# Reviewing a nanobody against a DUF2605 domain-containing protein

The most distinctive residue of this site is a glutamate just past the end of a helix. It is the one acidic side chain on the target that the starting binder meets with an opposite charge. The target is a DUF2605 domain-containing protein from Cyanophyceae, and the binder is a nanobody (VHH). Every structure and every outcome below was computed; none was measured in a laboratory, so whether any of these designs really binds is unknown.

Target sequence: MNNSELLKQVLDPLLEDYHYWFDRSQELLESGPLEVISAADQSQLLAQVRDAQAELRAAESLYRLSENEVGIDPKLMAKWHRLLMACADLGLKYRQHRYPAE

Starting nanobody sequence: QVQLVESGGGLVQAGGSLRLSCAASGSTSSIDDMGWYRQAPGKERELVAAINLNGPLTYYADSVKGRFTISRDNAKNTVYLQMNSLKPEDTAVYYCAALVQATNDIYWGQGTQVTVSS

Structure prediction before any mutation:
Amino acid sequence: MNNSELLKQVLDPLLEDYHYWFDRSQELLESGPLEVISAADQSQLLAQVRDAQAELRAAESLYRLSENEVGIDPKLMAKWHRLLMACADLGLKYRQHRYPAE
Amino acid sequence: QVQLVESGGGLVQAGGSLRLSCAASGSTSSIDDMGWYRQAPGKERELVAAINLNGPLTYYADSVKGRFTISRDNAKNTVYLQMNSLKPEDTAVYYCAALVQATNDIYWGQGTQVTVSS
């Protein structure tokens, strides 16, 4: 297996997941005041998600130009993972606020 | 459809410099990235440098870091490769490449020869 095939096996599924979960996070953050965080913190988190989506597209395009030979910086992917964890925690808090004792 | 025209190749002595240019024409607003590959005789082609046209990232192969610089002029739809401290090992045909991410198509130039003599 050459380098590009190995990277495709690892990276292509991750890229699909990053796109999906960032899109879901953006939808939640744009849906209106969540009330479980301040409006300022919500606005800042939305800005971070939008920045991450742009970073993801930029890194993905270079990966594609390299014909899948050049991977993505692990530090950048760790940043995206931490951001998605923060959005998931927020989503859980929001559901618990709106549907308590479930 | 995208067309790429390279220029700036030639013969240079080791330690010298060259600047390659790649001008894009056609559907240029759809291009997301441009870069330079090179291929020496008997070797596989390798990506040497690449740049996002509308993003923050650049890439350099380890063999050229600190010596080569890629830059862009979006108004002219052109990217440049400044090659300094050239070595005989840099001798290759250099190809411009452009990615349209929406279609996942890569467009290629015809190549320009760079020859570094000792």

Residues are numbered sequentially along each chain shown, so the nanobody numbers may differ from antibody schemes.

The glutamate is target Glu67, modelled in a salt bridge with binder Arg45 in the framework. The rest of the site is mostly one helical face, running from target Ala54 to Ser66, with Val70 in the loop beyond. Its small residues, Ala58, Ala59 and Ser61, sit among the greasy Leu62 and Leu65, with Arg57 and Arg64 adding positive charge. In the starting model, binder Asp33 hydrogen-bonded to target Ser61, while binder Leu57, Tyr59, Leu99 and Ile106 supplied much of the nonpolar contact. This design was the first reference.

## Step 1: p.Ile106Arg

Binder Ile106, in CDR3, lay against target Leu65 and Glu67. The mutation replaced its nonpolar side chain with a long, positively charged one.

The variant scored below the reference, so isoleucine stayed. The arginine did form new polar contacts: a salt bridge with target Glu67 and a hydrogen bond to the backbone of target Arg64. The contact with target Leu65 was gone, however. Losing that nonpolar contact probably cost more than the added charge pair returned, since binder Arg45 already served Glu67.

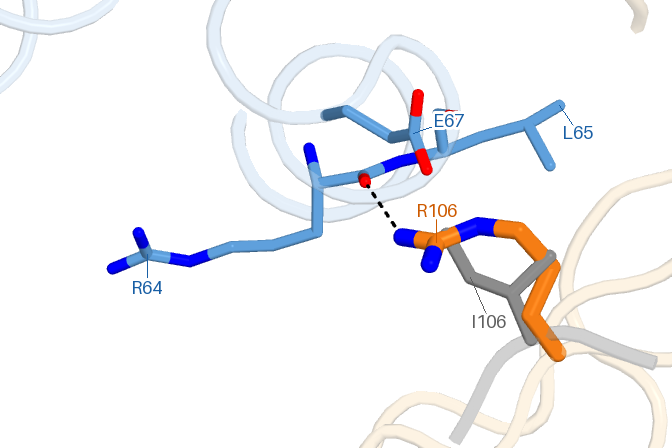
Close-up of p.Ile106Arg with target Arg64, Leu65 and Glu67; the old side chain is gray, the new one orange and the target's residues blue. Throughout, dashed lines are the polar contacts of just the one model drawn; some don't hold up in repeat predictions, and the text doesn't count them.

## Step 2: p.Gly55Thr

Binder Gly55, in CDR2, had no steady contact with the target. Threonine gave this position a small side chain with both a methyl and a hydroxyl group.

This one scored above the reference and was carried forward. The new threonine made only a glancing contact with target Ala58. Its extra size may have helped it reach the helix, but so light a touch doesn't fully explain the gain.

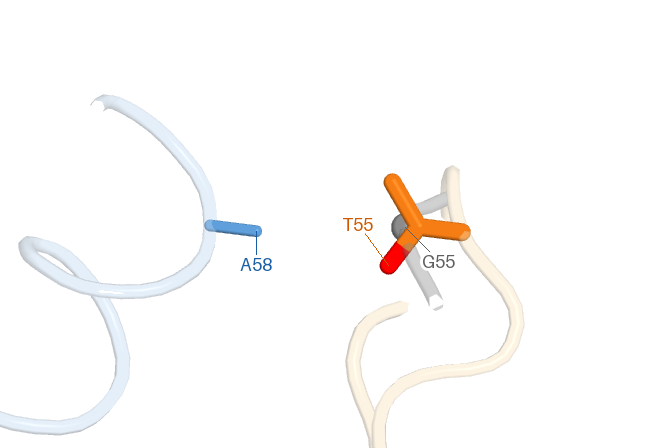
Close-up of p.Gly55Thr beside target Ala58.

## Step 3: p.Leu57Ala

With Thr55 in place, binder Leu57 in CDR2 rested on target Ala58. The mutation cut this side chain back to a single methyl group.

The result scored far below the reference, and Leu57 was kept. No reliable bound arrangement came out of the model, so there are no new contacts to interpret. A likely reason is the lost nonpolar bulk: alanine is too short to cover the surface that leucine covered.

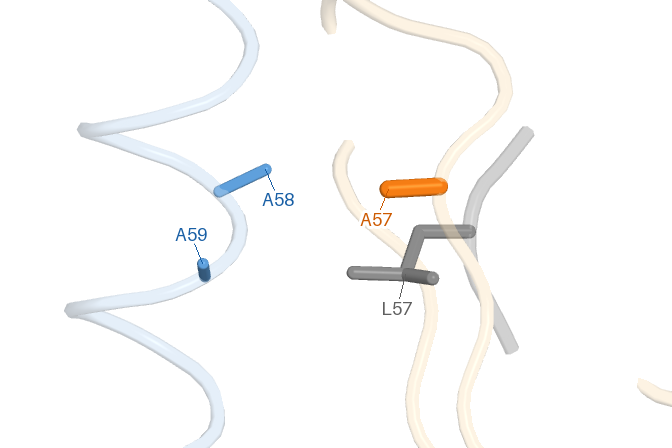
Close-up of p.Leu57Ala with target Ala58 and Ala59.

## Step 4: p.Ala98Arg

Binder Ala98 sits near the start of CDR3, where it just brushed target Leu65. Arginine put a long, charged side chain in place of a methyl group.

Far below the reference is where this variant scored, and alanine remained. The new arginine still made no more than a light contact with target Leu65. Elsewhere, binder Asn52 lost its hydrogen bond to target Ser61. The size and charge of arginine were probably hard to accommodate here, with the disturbance reaching CDR2.

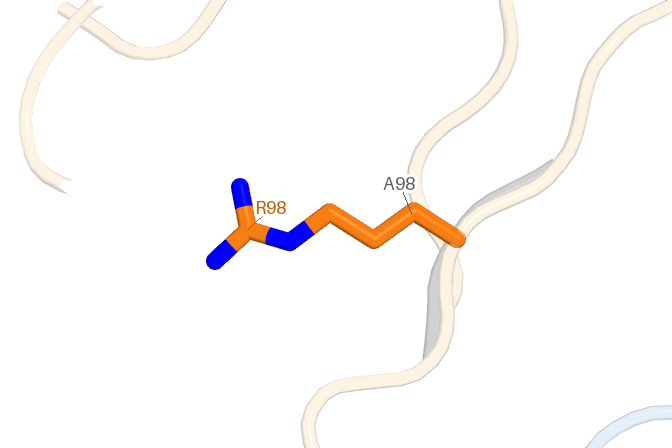
Close-up of p.Ala98Arg; no target residue is close enough to be drawn.

## Step 5: p.Ala50Pro

Binder Ala50, at the CDR2 side of the interface, had slight contact with target Leu62 and Leu65. Proline is somewhat larger, and its ring makes the backbone stiffer.

The mutation scored far below the reference and was not kept. The binder could no longer be placed with confidence. Proline's rigid ring may have disturbed the local backbone, although the light contacts of the original alanine can't confirm this.

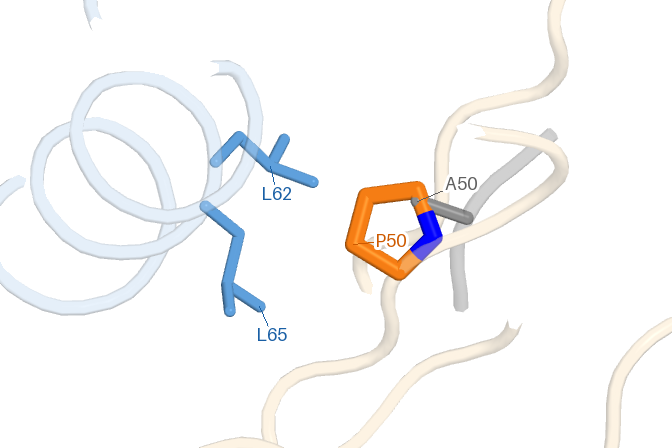
Close-up of p.Ala50Pro with target Leu62 and Leu65.

## Step 6: p.Gln101Arg

Binder Gln101, in CDR3, hydrogen-bonded to the backbone of target Arg57 and lay against target Ser61. Arginine kept the capacity for hydrogen bonding but added length and a positive charge.

It scored far below the reference, leaving Gln101 in place. The prediction offered no dependable pose. One plausible reason is charge: the new arginine would sit close to target Arg57, which is also positive.

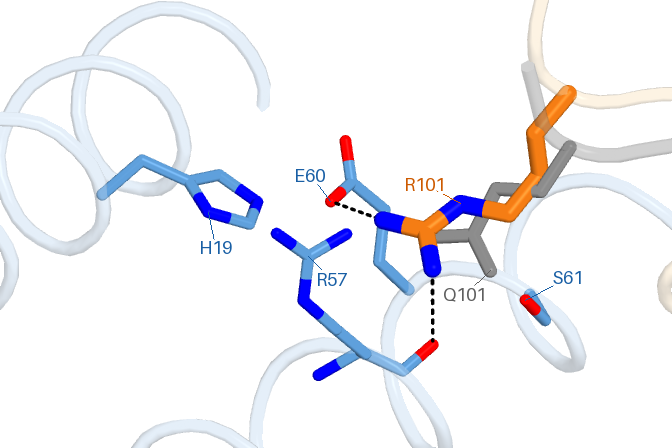
Close-up of p.Gln101Arg with target His19, Arg57, Glu60 and Ser61.

## Step 7: p.Gln101Lys

The same glutamine was then changed to lysine. The contacts at stake were again the hydrogen bond to the backbone of target Arg57 and the packing against target Ser61. Lysine also carries a positive charge, on a slimmer side chain.

Once more the variant scored far below the reference, which was left unchanged. Here too the model settled on no trustworthy arrangement. That both positively charged residues did badly fits the idea of repulsion from target Arg57, even though target Glu60 is also nearby.

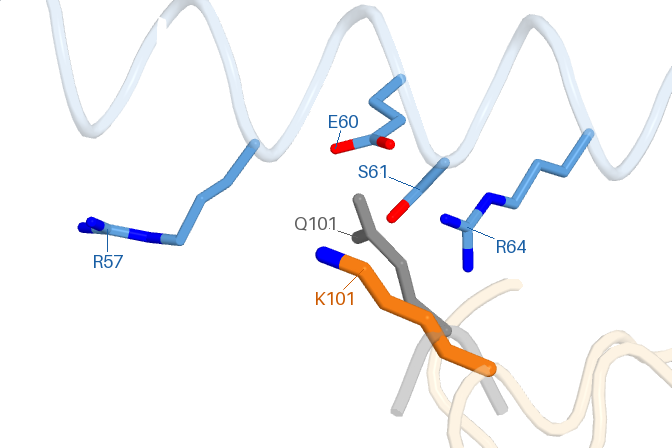
Close-up of p.Gln101Lys with target Arg57, Glu60, Ser61 and Arg64.

## Step 8: p.Gly35Asn

Binder Gly35, at the end of the CDR1 region, came just within reach of target Leu65. Asparagine introduced a polar side chain where there had been none.

The outcome scored far below the reference, so glycine was retained. No confident complex was predicted. Asparagine is both larger and more polar than glycine, and either property could be unwelcome beside a leucine.

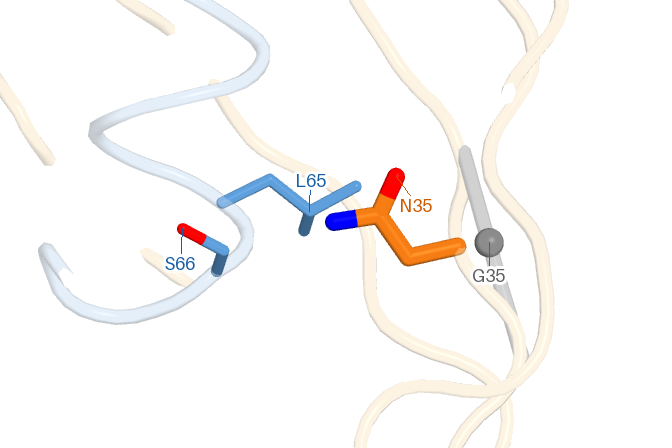
Close-up of p.Gly35Asn, laid onto the earlier design's pose, with target Leu65 and Ser66.

## Step 9: p.Gln101Leu

Position 101 of the binder was changed again, this time to leucine. The mutation gave up glutamine's hydrogen bond to the backbone of target Arg57 for an uncharged, nonpolar side chain of similar size.

Leucine scored above the reference and became part of it. It packed against target Arg57, Glu60 and Ser61, a wider footprint than glutamine's. In addition, binder Asp33 gained a hydrogen bond to the backbone of target Leu62. The broader nonpolar contact, free of added charge, probably made up for the lost hydrogen bond.

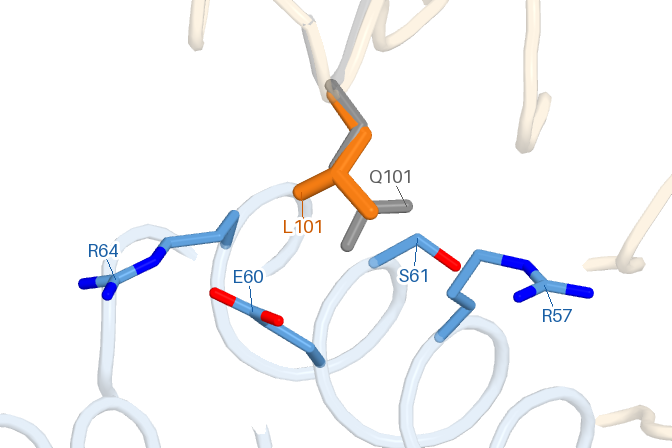
Close-up of p.Gln101Leu with target Arg57, Glu60, Ser61 and Arg64.

## Step 10: p.Ala98Ser

Binder Ala98, still only brushing target Leu65, was changed to serine. This adds a single hydroxyl group and very little size.

The variant scored level with the reference, and alanine was kept. Serine made the same faint contact with target Leu65. So small a change probably fits where arginine did not, but it brought no new contact to improve the prediction.

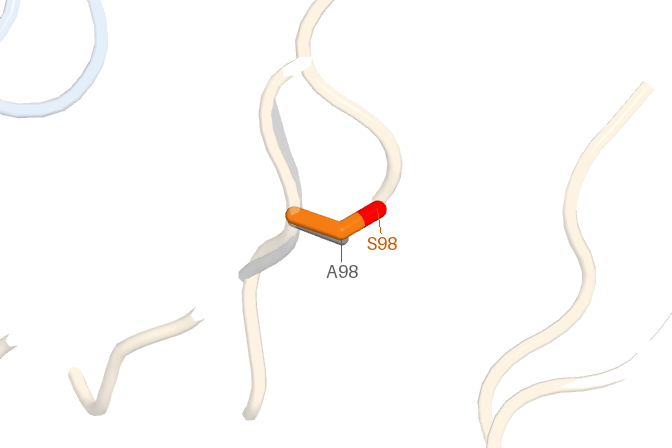
Close-up of p.Ala98Ser; no target residue is close enough to be drawn.

## Step 11: p.Asp32Leu

Binder Asp32, in CDR1, had marginal contact with target Ser61. The mutation exchanged its negative charge for a nonpolar side chain.

This scored far below the reference, and the aspartate stayed. The model no longer gave a convincing pose. The original contact was too slight to account for so large a drop, and the contacts offer no clear reason for it.

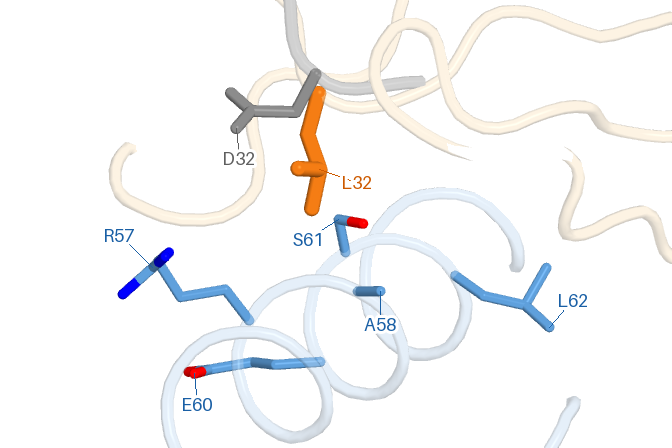
Close-up of p.Asp32Leu, laid onto the earlier design's pose, with target Arg57, Ala58, Glu60, Ser61 and Leu62.

## Step 12: p.Tyr59Asn

Binder Tyr59, in CDR2, packed against target Leu62 and Val70 and so reached the far end of the site. Asparagine is smaller, polar and not aromatic.

The change scored far below the reference and was dropped. Without the tyrosine, no bound pose could be predicted with confidence. Target Leu62 and Val70 are both nonpolar, so the loss of a broad aromatic ring is the likely cause.

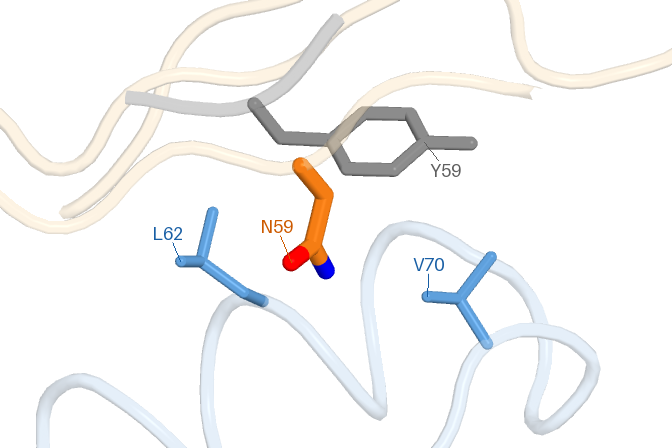
Close-up of p.Tyr59Asn with target Leu62 and Val70.

## Step 13: p.Asp33Leu

Binder Asp33, in CDR1, packed against target Ser61 and hydrogen-bonded both to that residue and to the backbone of target Leu62. Leucine is of similar size but can't form side-chain hydrogen bonds.

It scored far below the reference, so Asp33 remained. The predicted pose changed, and the new leucine lay against target Val10, away from the original site. Losing the hydrogen bonds to the helix probably weakened the binder's predicted hold on that site.

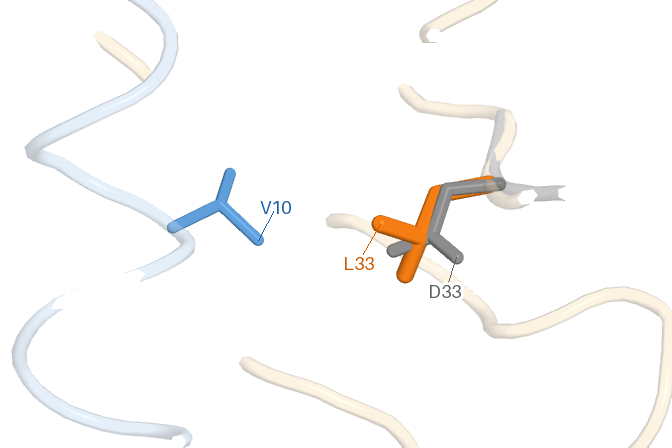
Close-up of p.Asp33Leu with target Val10; the old binder is laid onto the new pose.

## Step 14: p.Ala97Met

Binder Ala97, in CDR3 next to Ala98, lightly touched target Leu65. Methionine is also nonpolar, but much longer.

The mutation scored far below the reference, which kept its alanine. No reliable pose emerged. Since the nonpolar character was preserved, methionine's extra length is the likelier problem.

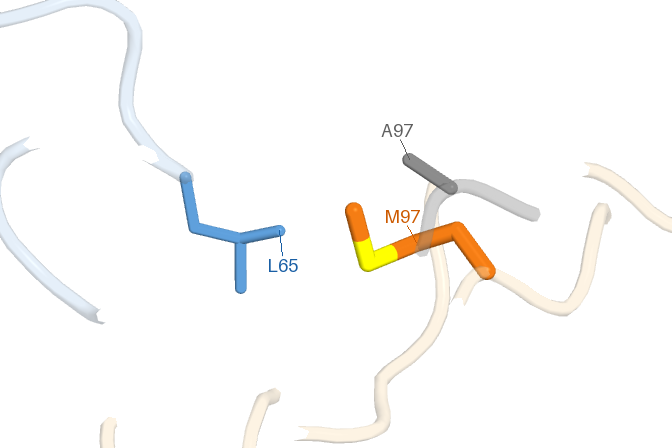
Close-up of p.Ala97Met with target Leu65.

## Step 15: p.Asp33Thr

At binder position 33, the aspartate still held its hydrogen bonds to target Ser61 and the backbone of target Leu62. Threonine removed the negative charge but kept a hydroxyl group and added a methyl.

Threonine scored above the reference and was carried forward. It retained the hydrogen bond to target Ser61 and packed against both Ser61 and Leu65, though the bond to the Leu62 backbone was lost. Neighbouring binder Asp32 now formed a salt bridge with target Arg57. Threonine's mix of polar and nonpolar groups probably suits a serine lying next to leucines.

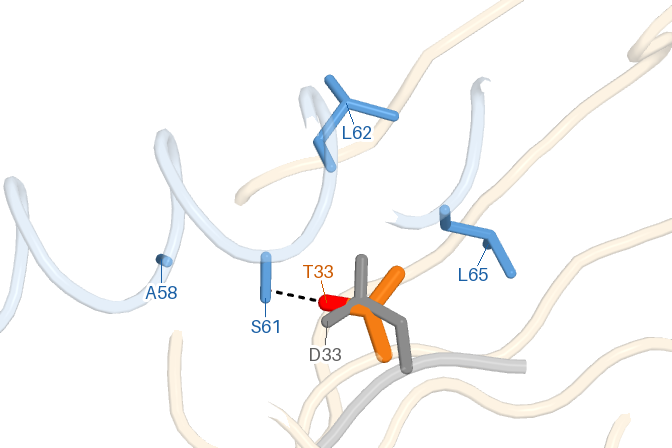
Close-up of p.Asp33Thr with target Ala58, Ser61, Leu62 and Leu65.

## Step 16: p.Thr33His

The new binder Thr33 was next replaced by histidine. At stake were its hydrogen bond to target Ser61 and its packing against target Ser61 and Leu65. Histidine can also hydrogen-bond, but it carries a much larger ring.

The variant scored far below the reference, and threonine held its place. Histidine kept the hydrogen bond and even touched target Leu62 as well as Ser61 and Leu65. Binder Leu57, however, lost its own contact with Leu62. The bulkier ring may have crowded out that leucine.

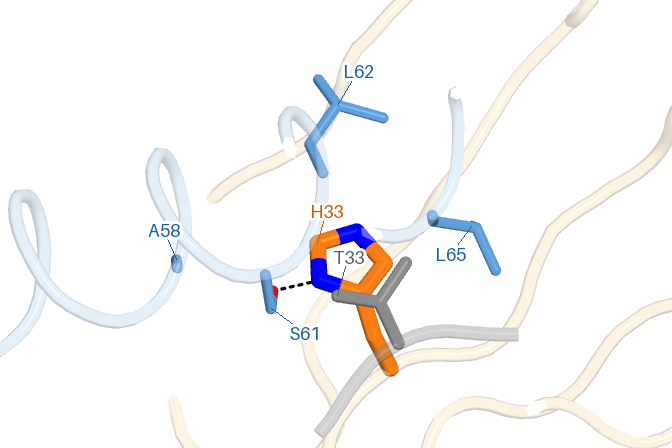
Close-up of p.Thr33His with target Ala58, Ser61, Leu62 and Leu65.

## Step 17: p.Asp32Trp

Binder Asp32 by now formed a salt bridge with target Arg57 and packed against target Ser61. Tryptophan offered a large aromatic surface without a charge.

This scored below the reference, so the aspartate was kept. Tryptophan did pack against target Arg57, and binder Asn104 gained contact with target Arg64. Neither evidently replaced what was lost, most likely the charge pairing between Asp32 and Arg57.

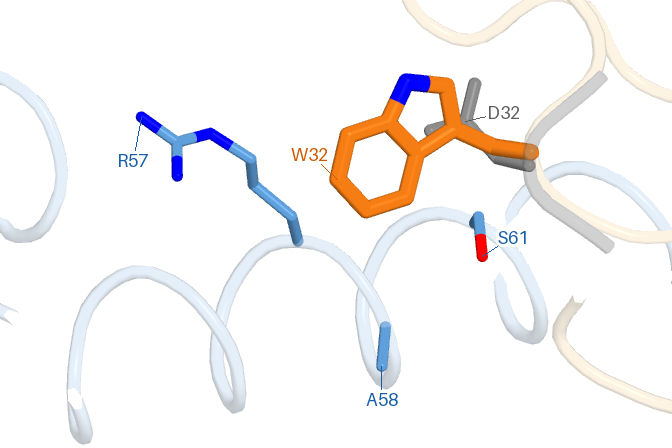
Close-up of p.Asp32Trp with target Arg57, Ala58 and Ser61.

## Step 18: p.Tyr59His

Binder Tyr59, still packed against target Leu62 and Val70, was changed to histidine, a smaller and more polar aromatic residue.

Histidine scored level with the reference, which kept its tyrosine. The contacts with target Leu62 and Val70 were both preserved. An aromatic ring of this size is apparently enough to cover them.

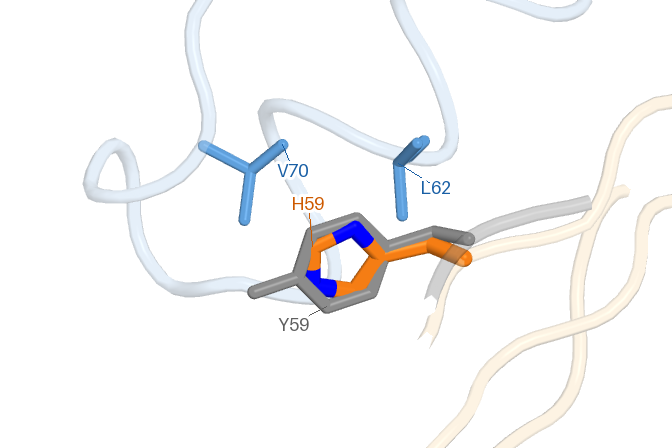
Close-up of p.Tyr59His with target Leu62 and Val70.

## Step 19: p.Tyr59Trp

The same tyrosine, with the same two target contacts, was changed to tryptophan, the largest aromatic residue.

Again the score matched that of the reference, and tyrosine stayed. Tryptophan also packed against target Leu62 and Val70. Its larger ring reached no further target residue, which may be why the prediction did not improve.

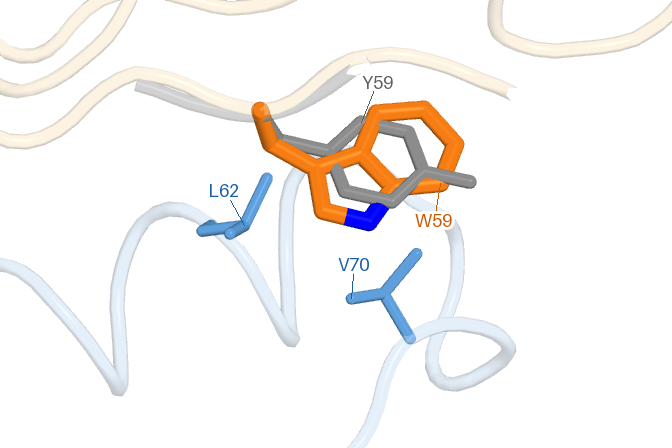
Close-up of p.Tyr59Trp with target Leu62 and Val70.

## The final design

The best design overall was the reference left after these steps: the starting nanobody with p.Gly55Thr, p.Gln101Leu and p.Asp33Thr. It scored far above the start, and its predicted interface was confident.

Final nanobody sequence: QVQLVESGGGLVQAGGSLRLSCAASGSTSSIDTMGWYRQAPGKERELVAAINLNTPLTYYADSVKGRFTISRDNAKNTVYLQMNSLKPEDTAVYYCAALVLATNDIYWGQGTQVTVSS

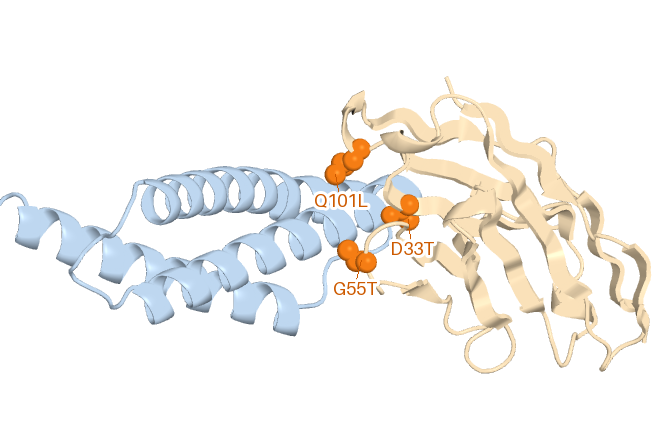
The whole final complex, with the target pale blue, the binder pale orange, and the side chains that differ from the start shown as orange spheres.

## What this target wants from a binder

The predictions favor a binder that lays nonpolar side chains along the helix and places a few polar groups precisely. Leu57 of the binder should stay large and nonpolar to cover target Ala58 and Leu62. Position 59 needs an aromatic ring against target Leu62 and Val70; tyrosine, histidine and tryptophan scored alike there, while asparagine failed. Position 106 favors isoleucine against target Leu65 over an arginine reaching for Glu67.

Position 101 favors leucine, which spreads over target Arg57, Glu60 and Ser61. Glutamine was workable, but lysine and arginine did badly, so positive charge is best avoided there.

In CDR1, position 33 wants a compact side chain that can hydrogen-bond to target Ser61. Threonine scored above aspartate, while leucine lost the bond and histidine kept it but was probably too bulky. Position 32 favors aspartate, which can pair with target Arg57 once Thr33 is present; neither leucine nor tryptophan replaced it well.

Where the binder's backbone runs close to the helix, small residues are favored. Gly35, Ala97 and Ala98 did not tolerate the larger side chains tried, though serine was neutral at 98. Proline is best avoided at position 50. Threonine at 55 helped, for reasons the contacts only partly show.

Several contacts persisted in the final model but were never tested by mutation: binder Arg45 with target Glu67, Tyr37 with the backbone of Leu65, Leu47 with Ser66, Asn52 with Ala58 and Ser61, and Leu99 with Ser61, Arg64 and Leu65. Keeping them is a sensible default, but how much each contributes remains open.